User: The target is a GIY-YIG domain-containing protein from the Parcubacteria group: MYYVYILYSKKLDKRYIGFTKNLIERRKQHNQKETTFTKTGAPWQLIYYEVFRSKKDAMEEEKFLKSGKGRERISFLLKDTLQNIRIGSSTG

The starting minibinder is: HARAVFLAIRRRLERELGGNPKLTVTARYRFARGELTVPITVRGPGFGIPVRIVMDPDDVSEDDLDEMLRPLFVAVAEDVAAAEAKAARRRNQ

Co-folded model of the target and the binder:
Amino acid sequence: MYYVYILYSKKLDKRYIGFTKNLIERRKQHNQKETTFTKTGAPWQLIYYEVFRSKKDAMEEEKFLKSGKGRERISFLLKDTLQNIRIGSSTG
Amino acid sequence: HARAVFLAIRRRLERELGGNPKLTVTARYRFARGELTVPITVRGPGFGIPVRIVMDPDDVSEDDLDEMLRPLFVAVAEDVAAAEAKAARRRNQ
């Protein structure tokens, strides 16, 4: 299985789009500060994923989601999700 | 056969998530050009996780469906636990 995923950092207010064969392990790796580039933004929350049997399809989708049109689709799909995360944090 | 695979996905969603009244689960499917697409959304207290599963329904096993959904079930369980802990602190203080 091939996963294209989006993580969100409340600390940085930033999204991270990635690709992996093992999403559960990759998510633990990000949150355990095992990666140099993501440890500043920990903890990272999983807010979206797509799963494919085809590596090629997953890589093309990752490339699309990183494009301008892909960003618009993500903004539409995740509008409610991101609002709930931000609002819930402020009331907490 | 596409519908049969979708129903197998829906059964898993009901089994794993249908017992929690604080969760709202929606799932639909579209089948075109030999490709089954299943958009799923799980919403709960202070979180929401959209997922999209894409496969050839003629080349997918029951174990594949479990693997495809496992990250969703893990993430939902963690987010539910976090929401319950936060709510409990507010009630007990």

Where do they meet?

Advisor: The binder's third strand pairs with the target strand around Y49 and V51, while its second helix lies against target M1, Y3, L23 and I24. All structures and binding changes here are computed, not measured.

User: The first trial is H1N+V54P. Binder H1 has no steady contact, while V54 hydrogen-bonds to target V51's backbone and rests against F52. What happens?

Advisor: It is predicted to bind more tightly and becomes the baseline. N1 stays free. Proline, lacking an amide hydrogen, gives up the bond, but binder E35 no longer sits near the like-charged target D57. That relief may help, though neither mutation is isolated.

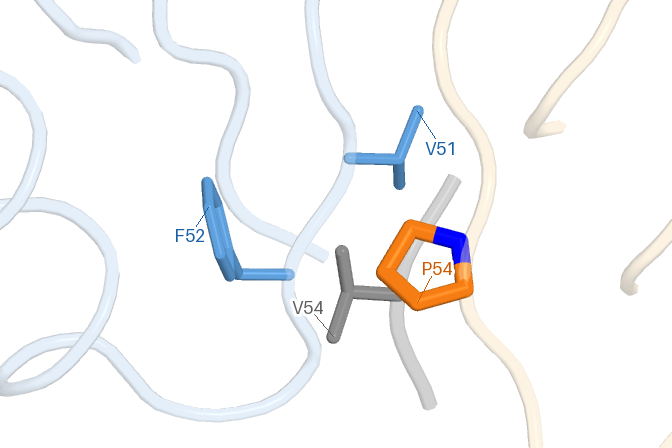
V54P beside target V51 and F52, with the old side chain gray, the new one orange and target residues blue. Dashes in these pictures mark polar contacts in a single prediction; the discussion ignores those that don't recur across predictions.

User: And P39N+R43I? P39 is off the interface; R43 meets target N84 and forms a salt bridge with D80.

Advisor: This comes out ahead in the prediction, so both mutations carry forward. N39 makes no contact, I43 only grazes target N84, and binder P50 gains target T81. Better strand seating might outweigh the lost bridge.

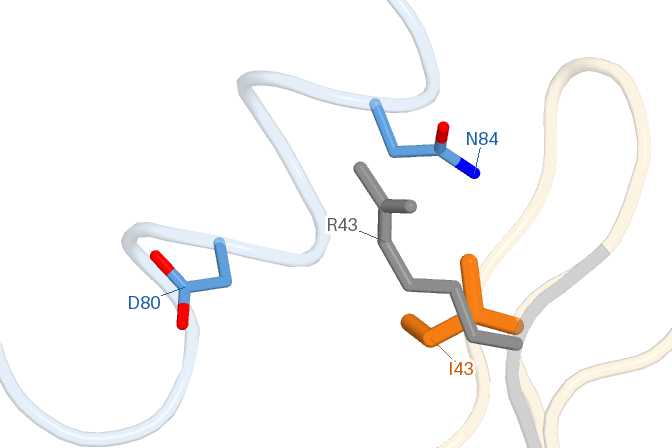
R43I near target D80 and N84.

User: What about R3L+I43T? R3 makes no steady contact, and I43 skims target N84.

Advisor: The prediction is essentially unchanged, and the baseline stays. L3 is free and T43 skims the same residue, suggesting isoleucine is not essential.

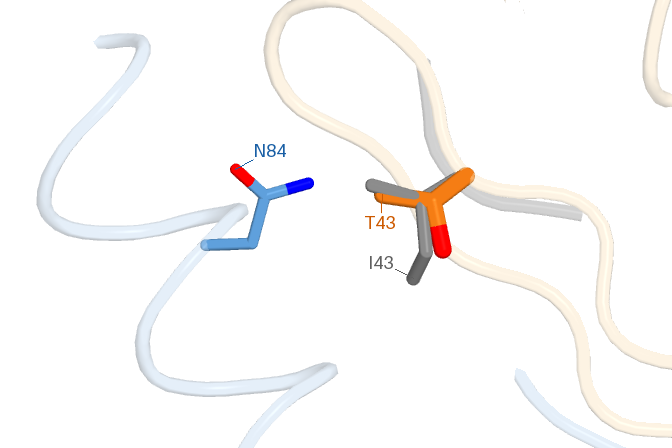
I43T beside target N84.

User: In D64Y+K86H, D64 touches target M1 and pairs with R53's charge, while K86 touches target G92.

Advisor: The calculation shows no real preference. H86 loses contact. Y64 lies against target M1 and R53, and binder D59 takes over the salt bridge, perhaps compensating.

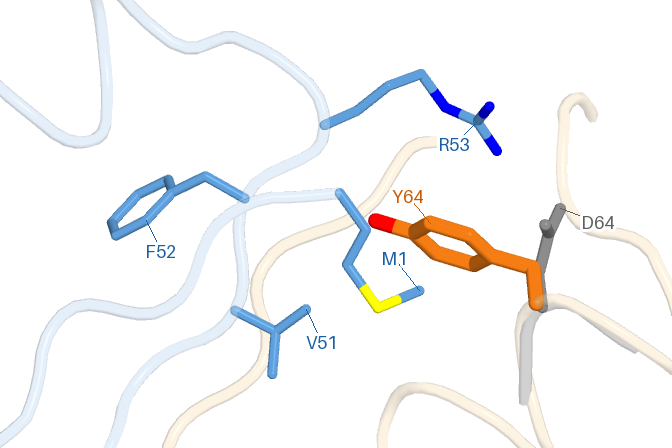
D64Y among target M1, V51, F52 and R53.

User: D64N+A75L changes that aspartate too, plus an alanine just reaching target R27 and L46.

Advisor: It is expected to be a much weaker binder. N64 keeps target M1 but loses the bridge. L75 presses against target L23, I24, R27 and L46, while binder G44 and M68 lose hydrogen bonds. Leucine may wedge the surfaces apart, though N64 could contribute.

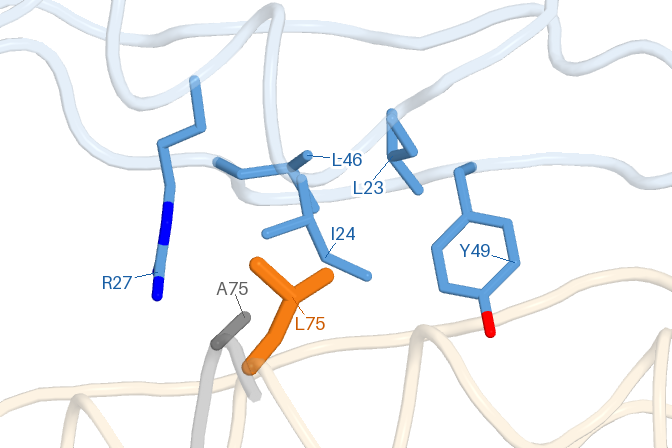
A75L among target L23, I24, R27, L46 and Y49.

User: How does V60W+E67W fare? V60 brushes target R53; E67 touches target M1 and hydrogen-bonds with Y3.

Advisor: The calculation disfavors it. W60 adds no contact, W67 keeps the bond but loses target M1, and binder I53 leaves target V51. The large rings may fit poorly here.

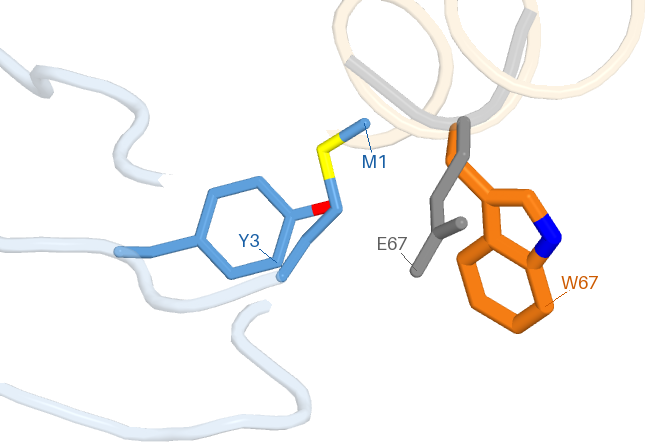
E67W near target M1 and Y3.

User: And V51A+L69F? Binder V51 rests on target Y49, which L69 only grazes.

Advisor: Weaker binding is predicted. Both replacements keep those contacts, but binder P71 loses target I24 and Y49, and P54 loses F52. Reshaping the residues around this tyrosine may unsettle both helix and strand.

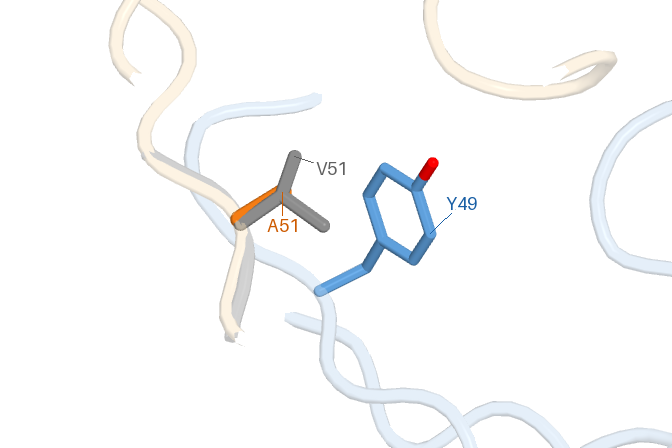
V51A beside target Y49.

User: Next is F47W+P71V. F47 makes a backbone hydrogen bond to target N84; P71 nestles among target Y3, L23, I24 and Y49.

Advisor: It falls far behind in the prediction. V71 retains those neighbors, but W47 loses the bond and only skims target Q45 and I85. Binder E67 also loses its bond to target Y3. Tryptophan may dislodge the strand, although the mutations are not separated.

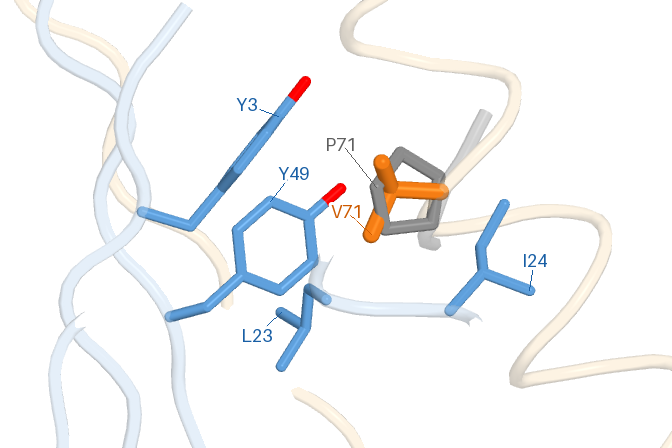
P71V among target Y3, L23, I24 and Y49.

User: What of R52Y+M68L? R52 pairs with the target strand and forms a salt bridge with E50; M68 touches target M1 and V51 and hydrogen-bonds with Y49.

Advisor: It is predicted to bind more weakly. Y52 keeps the pairing and reaches target Y48 but cannot make the bridge, while the shorter L68 loses target M1. Either loss could matter.

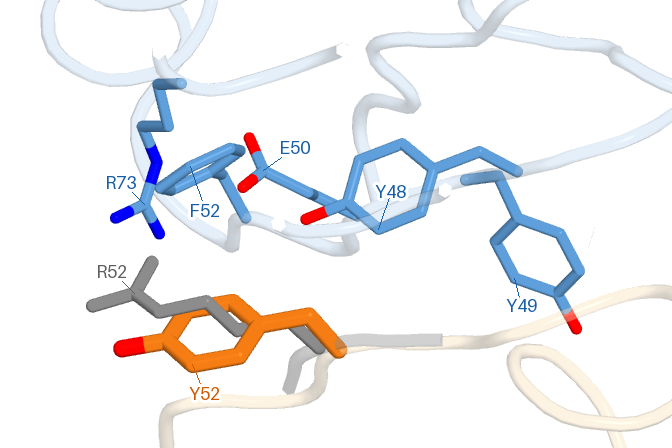
R52Y near target Y48, Y49, E50, F52 and R73.

User: R3L+K86A changes the free R3 and the lysine against target G92.

Advisor: Predicted binding holds level. Neither new residue touches the target, so the lysine's contact seems dispensable.

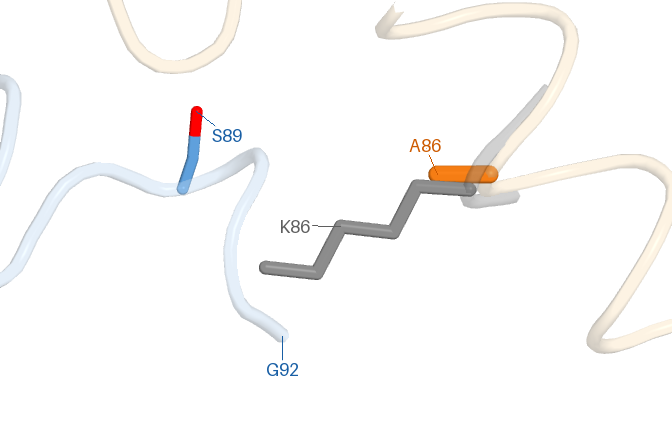
K86A near target S89 and G92.

User: And R52K+K86L, at the arginine bridging to target E50 and that same lysine?

Advisor: The calculation rates it about even with the baseline. L86 loses contact, while K52 preserves both pairing and bridge. Either positive side chain seems to suit the target's glutamate.

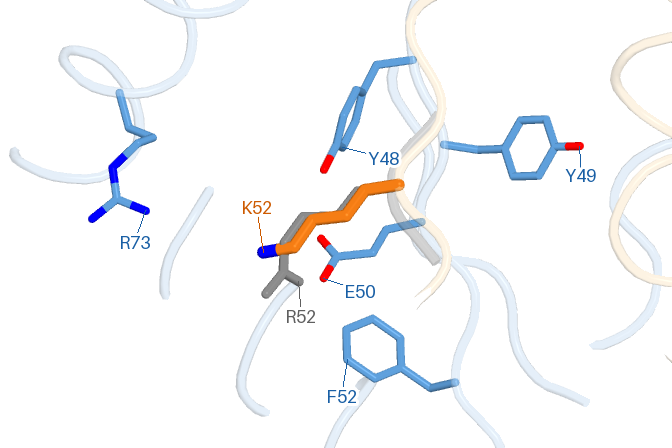
R52K near target Y48, Y49, E50, F52 and R73.

User: In P54Y+K86N, the baseline's P54 leans on target F52, and K86 on G92.

Advisor: Little change is predicted. N86 is free. Y54 touches target E50 and F52 and restores the backbone bond to V51, but binder I49 and P50 lose some packing, possibly canceling the gain.

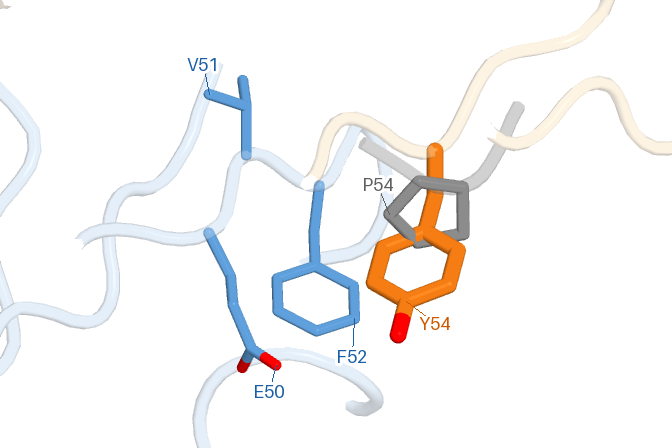
P54Y beside target E50, V51 and F52.

User: What about D64N+M68K? Both touch target M1; D64 also bridges to R53, and M68 meets target V51 and Y49.

Advisor: A weaker binder is expected. N64 loses the bridge and nearly leaves target M1. K68 keeps methionine's contacts but puts charge against nonpolar groups, a plausible cost. The bridge alone is an unconvincing explanation, since D64Y also loses it.

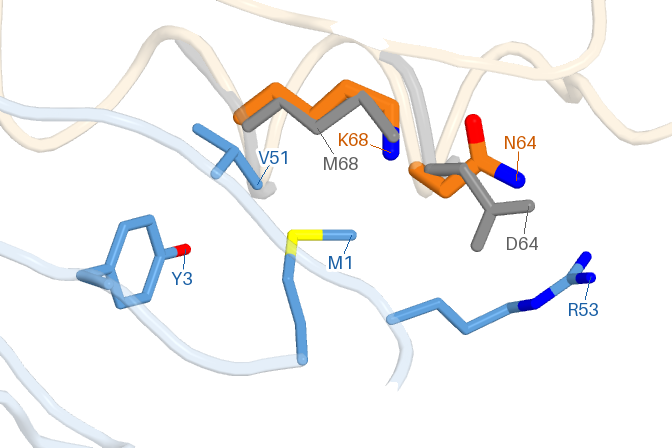
M68K and D64N near target M1, Y3, V51 and R53.

User: And P50S+P71V? P50 pairs with target Y49 and touches Y48, L78 and T81; P71 sits among target Y3, L23, I24 and Y49.

Advisor: It is neither favored nor disfavored by the calculation. S50 trades target L78 and T81 for a backbone bond to I47, and V71 loses target I24. Valine being tolerated here points toward F47W as the earlier problem, unless serine compensates.

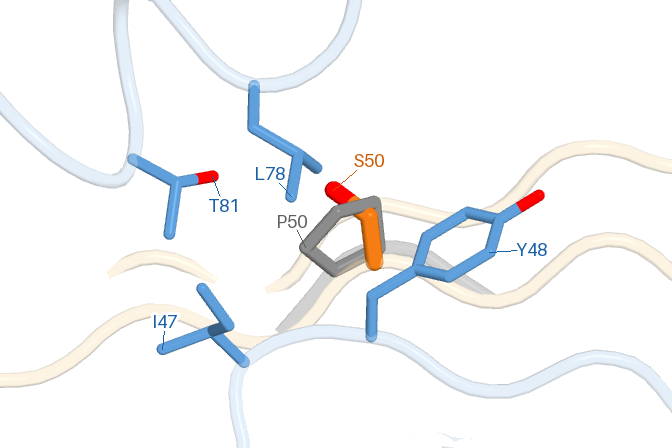
P50S near target I47, Y48, L78 and T81.

User: P54V+K86A restores the original valine beside target F52 and shortens the lysine at target G92.

Advisor: It comes out behind in the prediction. A86 is free, and V54 regains its backbone bond, but binder E35 again approaches target D57 and packing thins elsewhere. K86A appears harmless alongside R3L, so valine is the likelier cause.

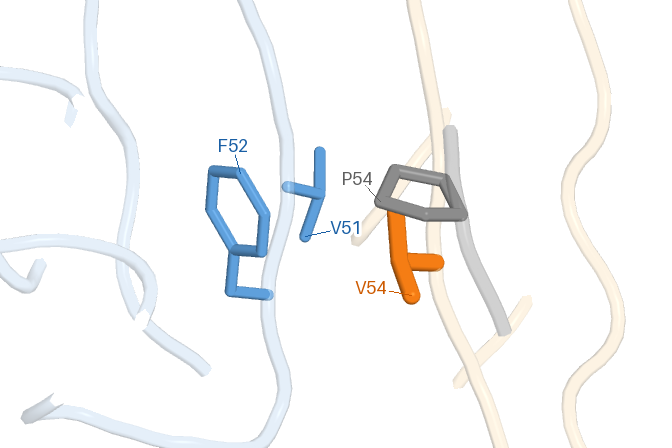
P54V beside target V51 and F52.

User: And T41D+E62D, where neither residue has a steady target contact?

Advisor: Predicted binding is about the same. Both aspartates remain off the interface, which probably explains it.

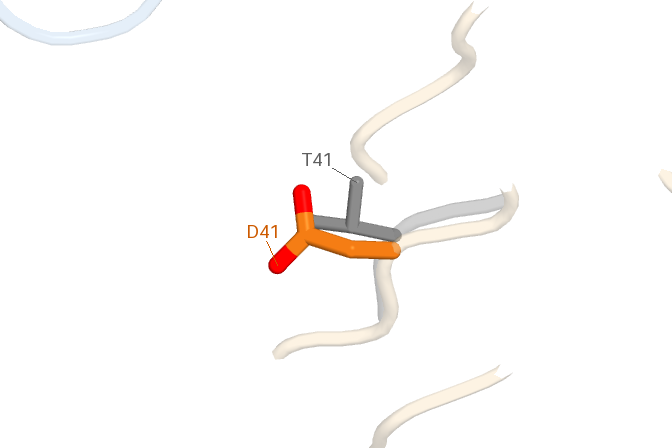
T41D, with no target residue close enough to draw.

User: Which design is best overall, and what does this target want?

Advisor: The best carries H1N+V54P+P39N+R43I and is predicted to bind much more tightly than the start, with a confidently modelled interface: NARAVFLAIRRRLERELGGNPKLTVTARYRFARGELTVNITVIGPGFGIPVRIPMDPDDVSEDDLDEMLRPLFVAVAEDVAAAEAKAARRRNQ

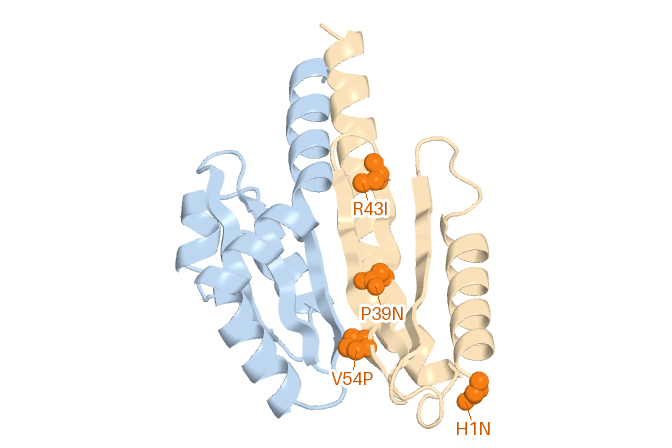
The final complex, target pale blue and binder pale orange, with changed side chains as orange spheres.

The predictions favor a binder strand paired with target Y49 and V51, with arginine or lysine at binder position 52 facing target E50, and proline or tyrosine rather than valine at 54. They favor keeping binder F47 and V51 on that strand. On the helix, they favor E67 and M68 against target M1, a compact nonpolar residue at 71, and a small one at 75. Binder E78 and D79 complement target R27, though neither is varied, while position 86 is permissive.

Judging from paired mutations, the things to avoid are added bulk at binder positions 47, 60, 67, 69 and 75, asparagine at 64, and leucine or lysine at 68. Extra contacts are not favored in themselves, especially when existing hydrogen bonds are lost.